# Reading a nanobody interface on uroporphyrin-III C-methyltransferase

A loop tryptophan, surrounded by lysines and acidic side chains, marks this site on uroporphyrin-III C-methyltransferase from Gammaproteobacteria. The binder is a 118-residue nanobody. All structures and outcomes here are computed, and none has been confirmed at the bench.

Target sequence: MSSPRTIQCKRAYDEPGDTDGYRVLVDGVWPRGRRKEALKLDEWRKELAPSKKLRQWFKHDPKRWEEFRDRYHRELDKQQRAIDEMLKECNGRTLTLVFGAKETEYNNAEALKEYLQHH

Starting nanobody: ELQLVESGGGLVQAGGSLTVSCAASGFTVGNVILHWSRQAPGKERELVATIYFEGDTEYADTVKGRFTISRDNAKNTLYLQMNSLKPEDTAMYYCARILYSRGGAAYWGQGTQVTVSG

In silico complex, binder last:
Amino acid sequence: MSSPRTIQCKRAYDEPGDTDGYRVLVDGVWPRGRRKEALKLDEWRKELAPSKKLRQWFKHDPKRWEEFRDRYHRELDKQQRAIDEMLKECNGRTLTLVFGAKETEYNNAEALKEYLQHH
Amino acid sequence: ELQLVESGGGLVQAGGSLTVSCAASGFTVGNVILHWSRQAPGKERELVATIYFEGDTEYADTVKGRFTISRDNAKNTLYLQMNSLKPEDTAMYYCARILYSRGGAAYWGQGTQVTVSG
């Protein structure tokens, strides 16, 4: 059994918590101004980030959220091996998807969380 | 399933070179911070080298300029190239990964012995 107990999203700029479990950065670029050890990441998985083209098109615009989710989920369909590896490493603990955006609702981490919850 | 297996140690003459390897399974070496440490008999374990997510590196002063840490994502393997070896470099060499989800515990391989004669 390797499904996480809880999946949550947390900004890279928020303090890591003792109950965060397995912490994975899911952005394609490092959060500006954060030192490597400060994020307390177990992994950085750039392959789970939305493509640069998709992210630049989306720009966190709420009017584009539905289409972004659909297109990003189709990208994630090609990353099943990386997802399986991440979930196996997580080993049933809480999975914390770390992201850099200020937007806390319409972001890649929330879309990835939704994808994982249906799988 | 997570495994780290060091290899490539041996006997080498002072001034010589040697590369040790660490084969990883259960995770991707390019996605994590990895370390080489060493332990000589009767001594505490010493951090030797670190490679970070984007490939930047750090070294202990005792090895700076002589040792190079690197990785090969295709082979999922970490390397330590050791040049200008000295008898003081004689130690068991370990690769390691720190798991923050496990309270910051380090995962170590079984180690590979490097012995520098001279």

Numbering is sequential along each chain, with no antibody scheme. That tryptophan, the target's Trp44, meets the binder's Asn31 from CDR1 and Phe53 and Glu54 from CDR2, while CDR3 lies against target residues Lys40 to Asp42. Each mutant is made from the working design, the best sequence so far, and compared with it.

## D56R and Y100D

For the D56R, Y100D mutant, predicted affinity falls sharply. Beforehand, Asp56 in CDR2 forms a salt bridge with the target's Lys36, and Tyr100 in CDR3 rests on target Lys40 and Leu41. Charge repulsion and lost packing are both plausible, but the mutant cannot be placed reliably and neither swap is isolated. Both are dropped.

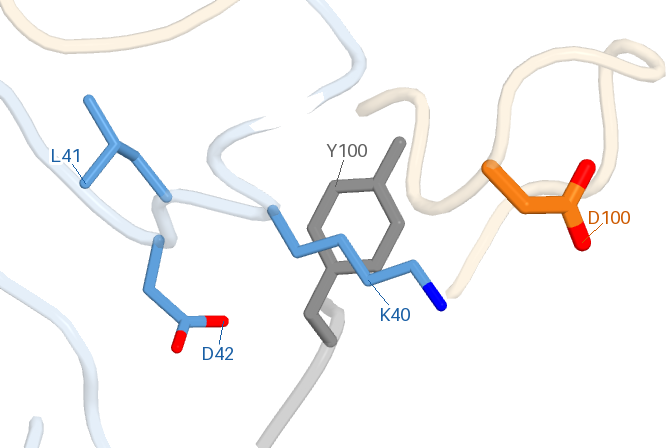
Y100D laid onto the earlier pose, with the old side chain gray, the new one orange, and target Lys40, Leu41 and Asp42 blue. Here and below, any dashes link polar atoms that lie close in one sampled model; the description keeps to bonds found in a majority of the models.

## Y100P

Once Y100P is in the sequence, affinity is predicted to be much higher. Proline keeps this CDR3 position against the target's Lys40 and Leu41, and trades a backbone hydrogen bond to Asp42 for packing. The binder's Leu99 also settles on that aspartate, and its Asn31 bonds to target Glu47, although its Thr28 releases target Glu85. Proline restricts the backbone, so it probably holds the loop in a shape that fits. Y100P joins the working design.

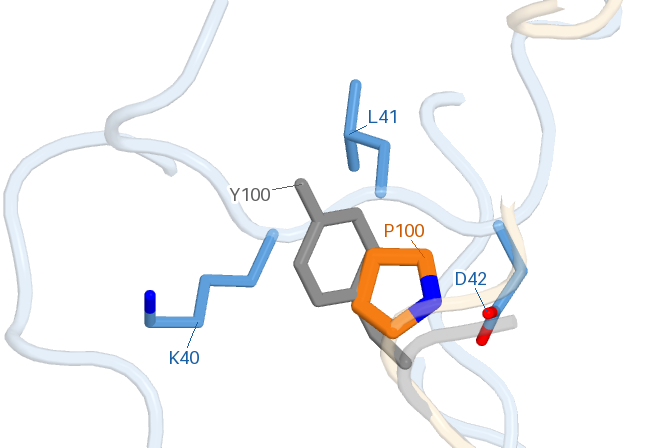
Y100P beside target Lys40, Leu41 and Asp42.

## A105K

The A105K mutant is expected to bind less tightly than the working design. Neither side chain at this CDR3 position makes lasting contact, yet the binder's Leu99 leaves target Asp42 and its Tyr107 leaves target Glu89. That suggests an indirect effect on loop shape. Ala105 stays.

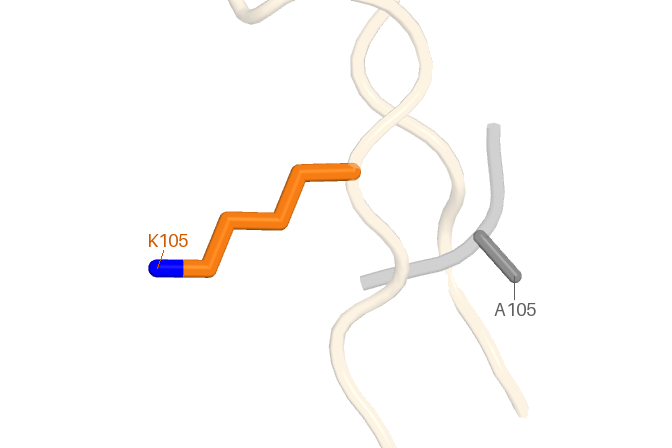
A105K, with the old binder laid onto the new pose and no target residue close enough to draw.

## R97H

R97H is computed to be unfavorable. Arg97, at the base of CDR3, hydrogen-bonds to the target's Tyr22 and Asp42 backbone and forms a salt bridge with its Glu89. Histidine only grazes Glu89, and the binder's Tyr107 loses its hold there too. Shorter and mostly neutral, histidine presumably lacks both the reach and the charge, so arginine remains.

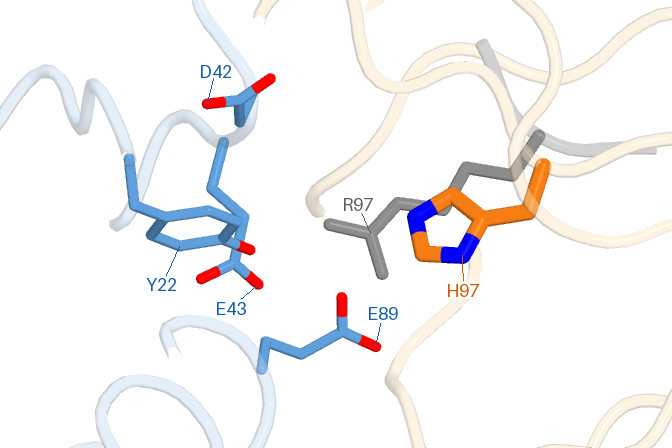
R97H among target Tyr22, Asp42, Glu43 and Glu89.

## P100K

In the P100K mutant, modelled recognition of the target is far poorer. Proline's packing along target Lys40, Leu41 and Asp42 gives way to a complex too uncertain to read. Lysine would free the CDR3 backbone and bring positive charge toward Lys40, and either could hurt. Pro100 is kept.

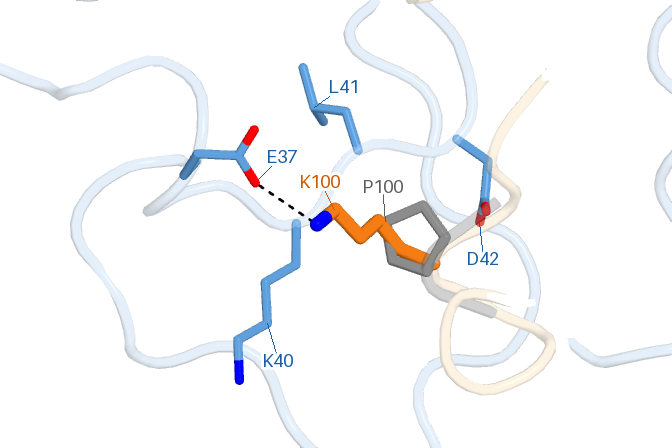
P100K with target Glu37, Lys40, Leu41 and Asp42.

## Y52F and Y107L

With Y52F and Y107L together, predicted affinity falls. In CDR2, Phe52 still leans on the target's Lys36 and also reaches Glu37. In CDR3, Leu107 gives up tyrosine's hydrogen bond and packing with target Glu89. That is the visible loss, though the pair cannot tell us each swap's share. Neither is retained.

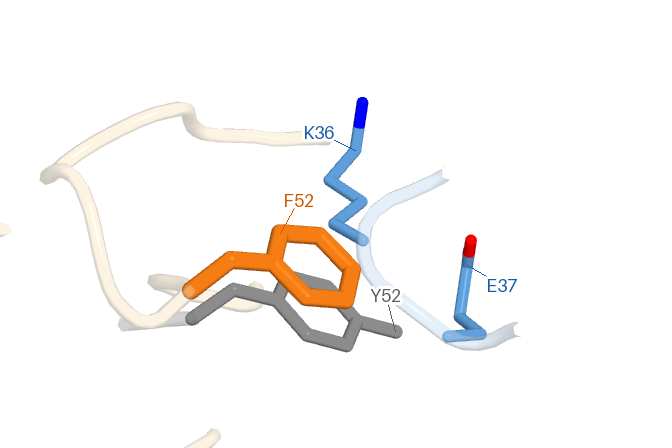
Y52F next to target Lys36 and Glu37.

## Y107Q

Once Y107Q is introduced, expected affinity is lower. Glutamine can form hydrogen bonds, but it does not hold the target's Glu89, and the bond from binder Asn31 to target Glu47 also goes. Since leucine loses Glu89 as well, the contact seems to need tyrosine's ring and hydroxyl together. Tyr107 stays.

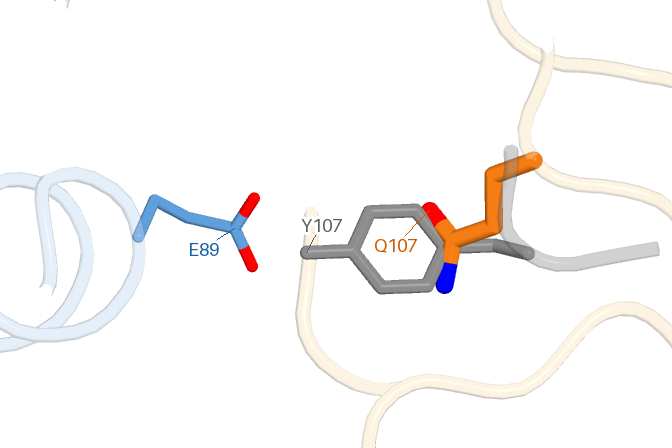
Y107Q and target Glu89.

## E54F

The E54F mutant is predicted to bind more weakly and is set aside. Glu54 in CDR2 lies against the target's Trp44, and phenylalanine keeps that contact while adding target Trp30. The contacts do not explain the decline, a reminder that extra packing need not help.

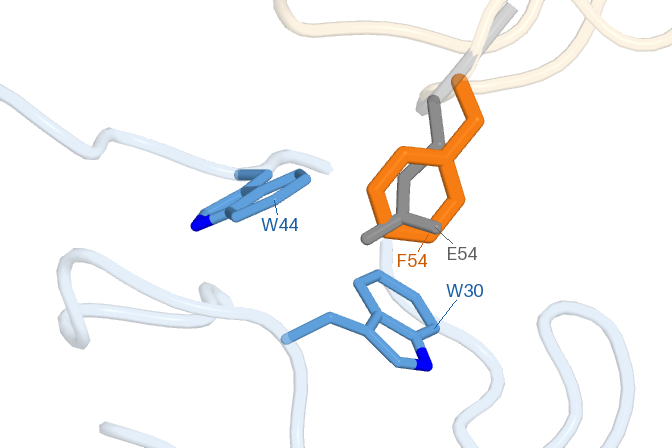
E54F beside target Trp30 and Trp44.

## L99D

L99D comes out strongly unfavorable in the prediction. Leu99 in CDR3 sits against the target's Asp42, whereas the mutant has no dependable placement. Setting one carboxylate beside another, while removing nonpolar packing, is a likely cause. Leucine is retained.

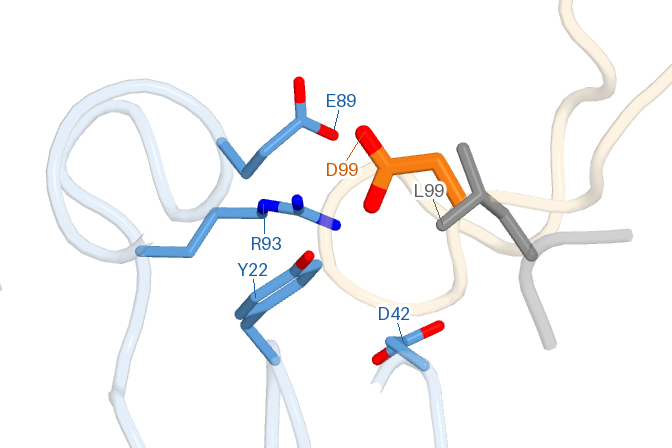
L99D laid onto the earlier pose, with target Tyr22, Asp42, Glu89 and Arg93.

## Y52E and R102Q

In the Y52E, R102Q mutant, predicted recognition improves. Glu52 in CDR2 preserves tyrosine's packing against the target's Lys36 and adds a salt bridge to it. In CDR3, Arg102 sits near the similarly charged target Arg93, which neutral Gln102 merely brushes. Both changes make electrostatic sense, and neither can take the credit alone.

CDR1 also engages more fully: Phe27 meets target Glu89, Thr28 regains target Glu85, and Asn31 rests against target Glu43. Among the losses, the binder's Asp56 leaves target Lys36 and its Ser101 stops bonding to target Arg93. Both swaps join Y100P in the working design.

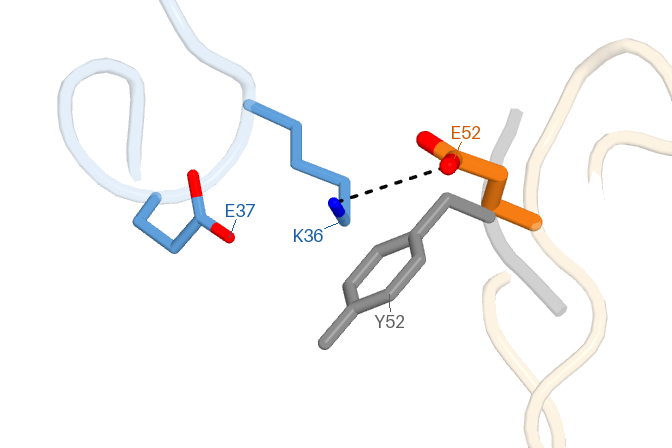
Y52E with target Lys36 and Glu37.

## V32H and F53V

For the V32H, F53V mutant, computed affinity drops steeply. His32 in CDR1 keeps valine's packing against target Glu43 and adds hydrogen bonds to it and the neighboring Asp42 backbone. In CDR2, however, Phe53 spans the target's Trp30, Leu41, Glu43 and Trp44, while valine reaches only Trp30. The binder's Glu52 loses its salt bridge too. The new bonds apparently cannot offset these losses, and the pair is discarded.

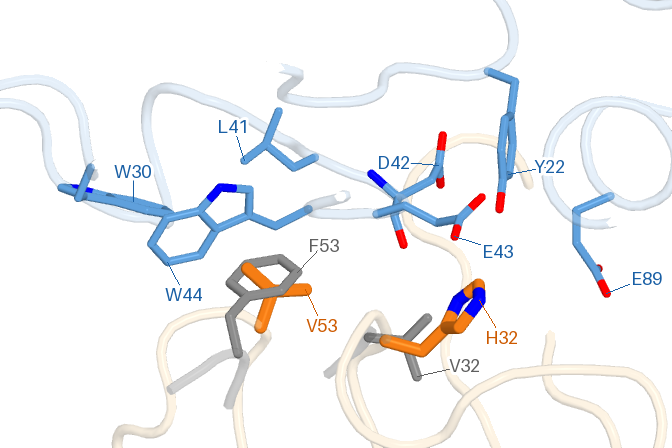
F53V and V32H, with target residues including Trp30, Leu41, Asp42, Glu43 and Trp44.

## E54V

With E54V in place, affinity is predicted to be lower. In the current working design, Glu54 both touches the target's Trp44 and forms a salt bridge with its Lys46. Valine keeps only the packing. Losing the charge probably matters, even though binder Asp56 now pairs with target Lys36. Glu54 stays.

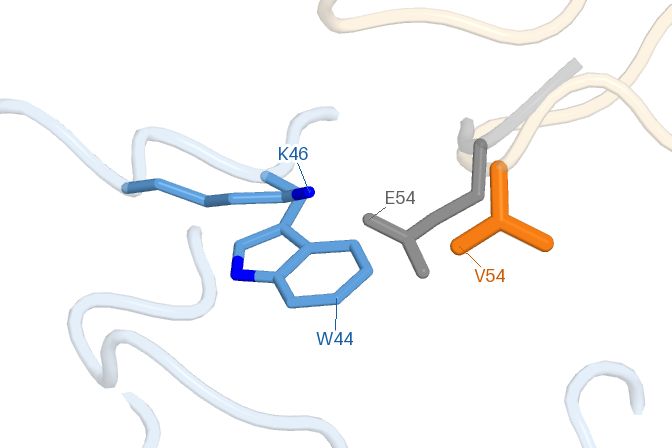
E54V near target Trp44 and Lys46.

## E54A and P100G

The E54A, P100G mutant is expected to bind far less tightly. Ala54 loses the bridge to target Lys46 and scarcely reaches Trp44. Gly100 replaces proline's packing on target Lys40 and Leu41 with backbone hydrogen bonds to Leu41 and Asp42. A floppier CDR3 and a trimmed CDR2 contact could both contribute, and neither swap is kept.

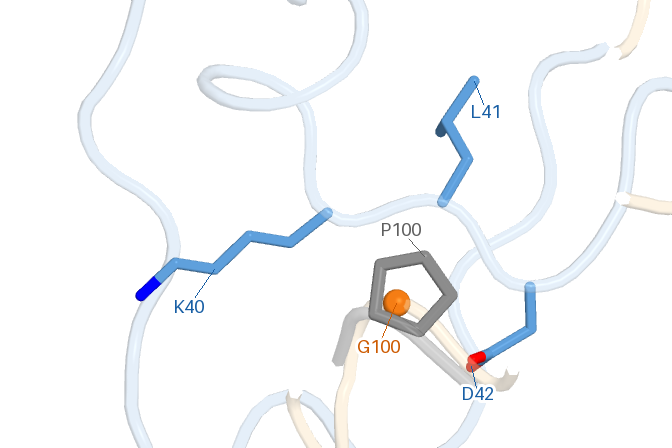
P100G alongside target Lys40, Leu41 and Asp42.

## F53P

F53P is modelled as highly unfavorable. Proline retains contact with the target's Trp44 but abandons Trp30, Leu41 and Glu43, and binder Glu54 loses its bridge to target Lys46. Like valine, proline seems too small to cover this patch, and it may also distort CDR2. Phe53 remains.

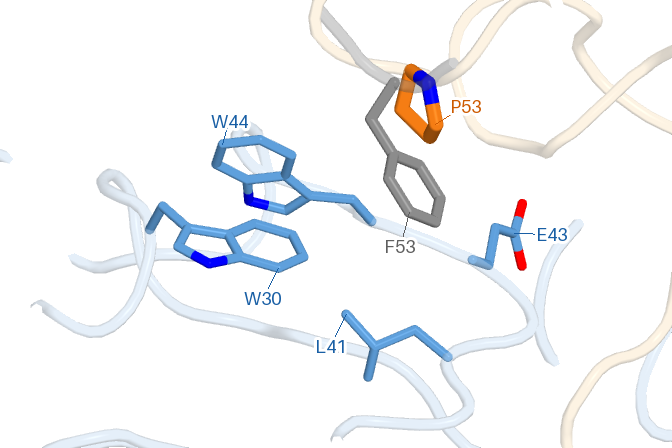
F53P with target Trp30, Leu41, Glu43 and Trp44.

## T28D and E54M

In the T28D, E54M mutant, computed recognition is poorer. In CDR1, threonine's hydrogen bond to target Glu85 gives way to a negative charge near both Glu85 and Glu47. Met54 lies against the target's Trp30 and Trp44 but cannot form a salt bridge with Lys46. Either electrostatic change could be responsible, and both swaps are left behind.

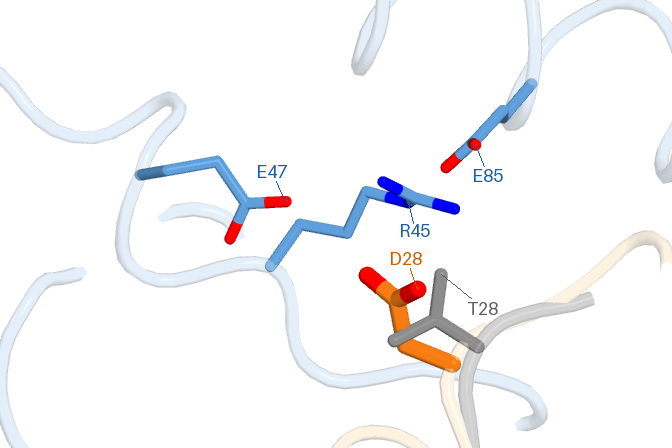
T28D among target Arg45, Glu47 and Glu85.

## G26K

For G26K, predicted affinity declines. Gly26 in CDR1 only skims the target's Glu85 and Glu89. Lysine might seem a natural partner for those acids, but it ends up near Lys88 on the same helix, and binder Asn31 slips off target Glu43. Repulsion or the loss of glycine's backbone freedom may be the cause. Gly26 is kept.

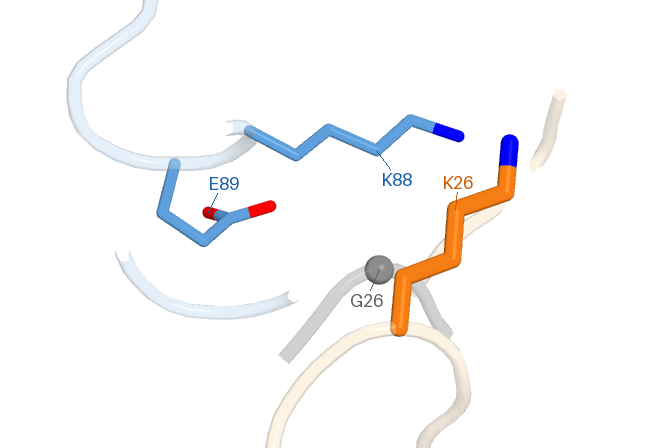
G26K beside target Lys88 and Glu89.

## T28N

Once T28N is made, expected affinity is lower, so threonine stays. Both side chains hydrogen-bond from CDR1 to the target's Glu85, which leaves the difference unexplained by the contacts.

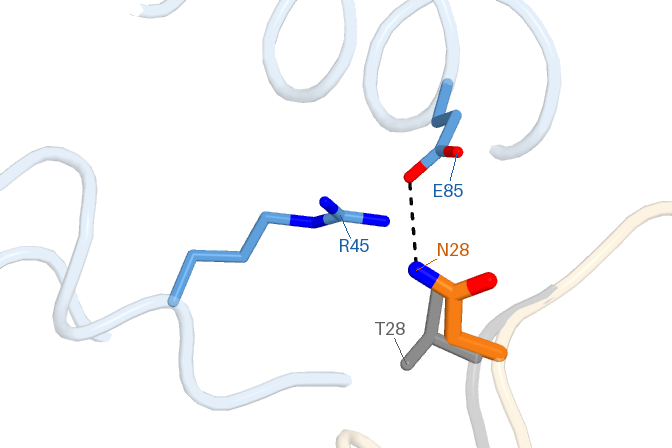
T28N with target Arg45 and Glu85.

## The resulting design and what the target favors

The best design overall carries Y52E, Y100P and R102Q. It is predicted to bind far better than the starting nanobody, and its interface is modelled with confidence.

Final sequence: ELQLVESGGGLVQAGGSLTVSCAASGFTVGNVILHWSRQAPGKERELVATIEFEGDTEYADTVKGRFTISRDNAKNTLYLQMNSLKPEDTAMYYCARILPSQGGAAYWGQGTQVTVSG

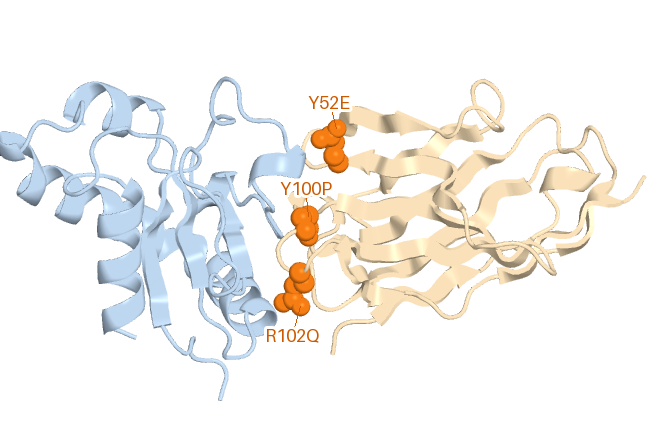
The whole final complex, with the target pale blue, the binder pale orange, and the side chains changed by Y52E, Y100P and R102Q as orange spheres.

The predictions favor a binder that covers the target's loop from Lys40 to Trp44. Position 53 is best served by a broad aromatic ring, position 100 by a rigid proline, and position 99 by a nonpolar leucine. Arg97 supplies a long, positive side chain that links the target's Tyr22, Asp42 and Glu89, and tyrosine is preferred at binder position 107.

Around that core, they favor locally matched charges: glutamates at 52 and 54 facing target Lys36 and Lys46, and a neutral residue at 102 beside target Arg93, though Glu52 and Gln102 are tested only together. In CDR1, they prefer Gly26 and Thr28, while Asn31 pairs its backbone with that of target Trp44.

They argue against shrinking position 53, loosening the backbone at 100, making 54 hydrophobic, putting lysine at 105, or setting like charges side by side, as with an acid at 28 or 99 or a lysine at 26.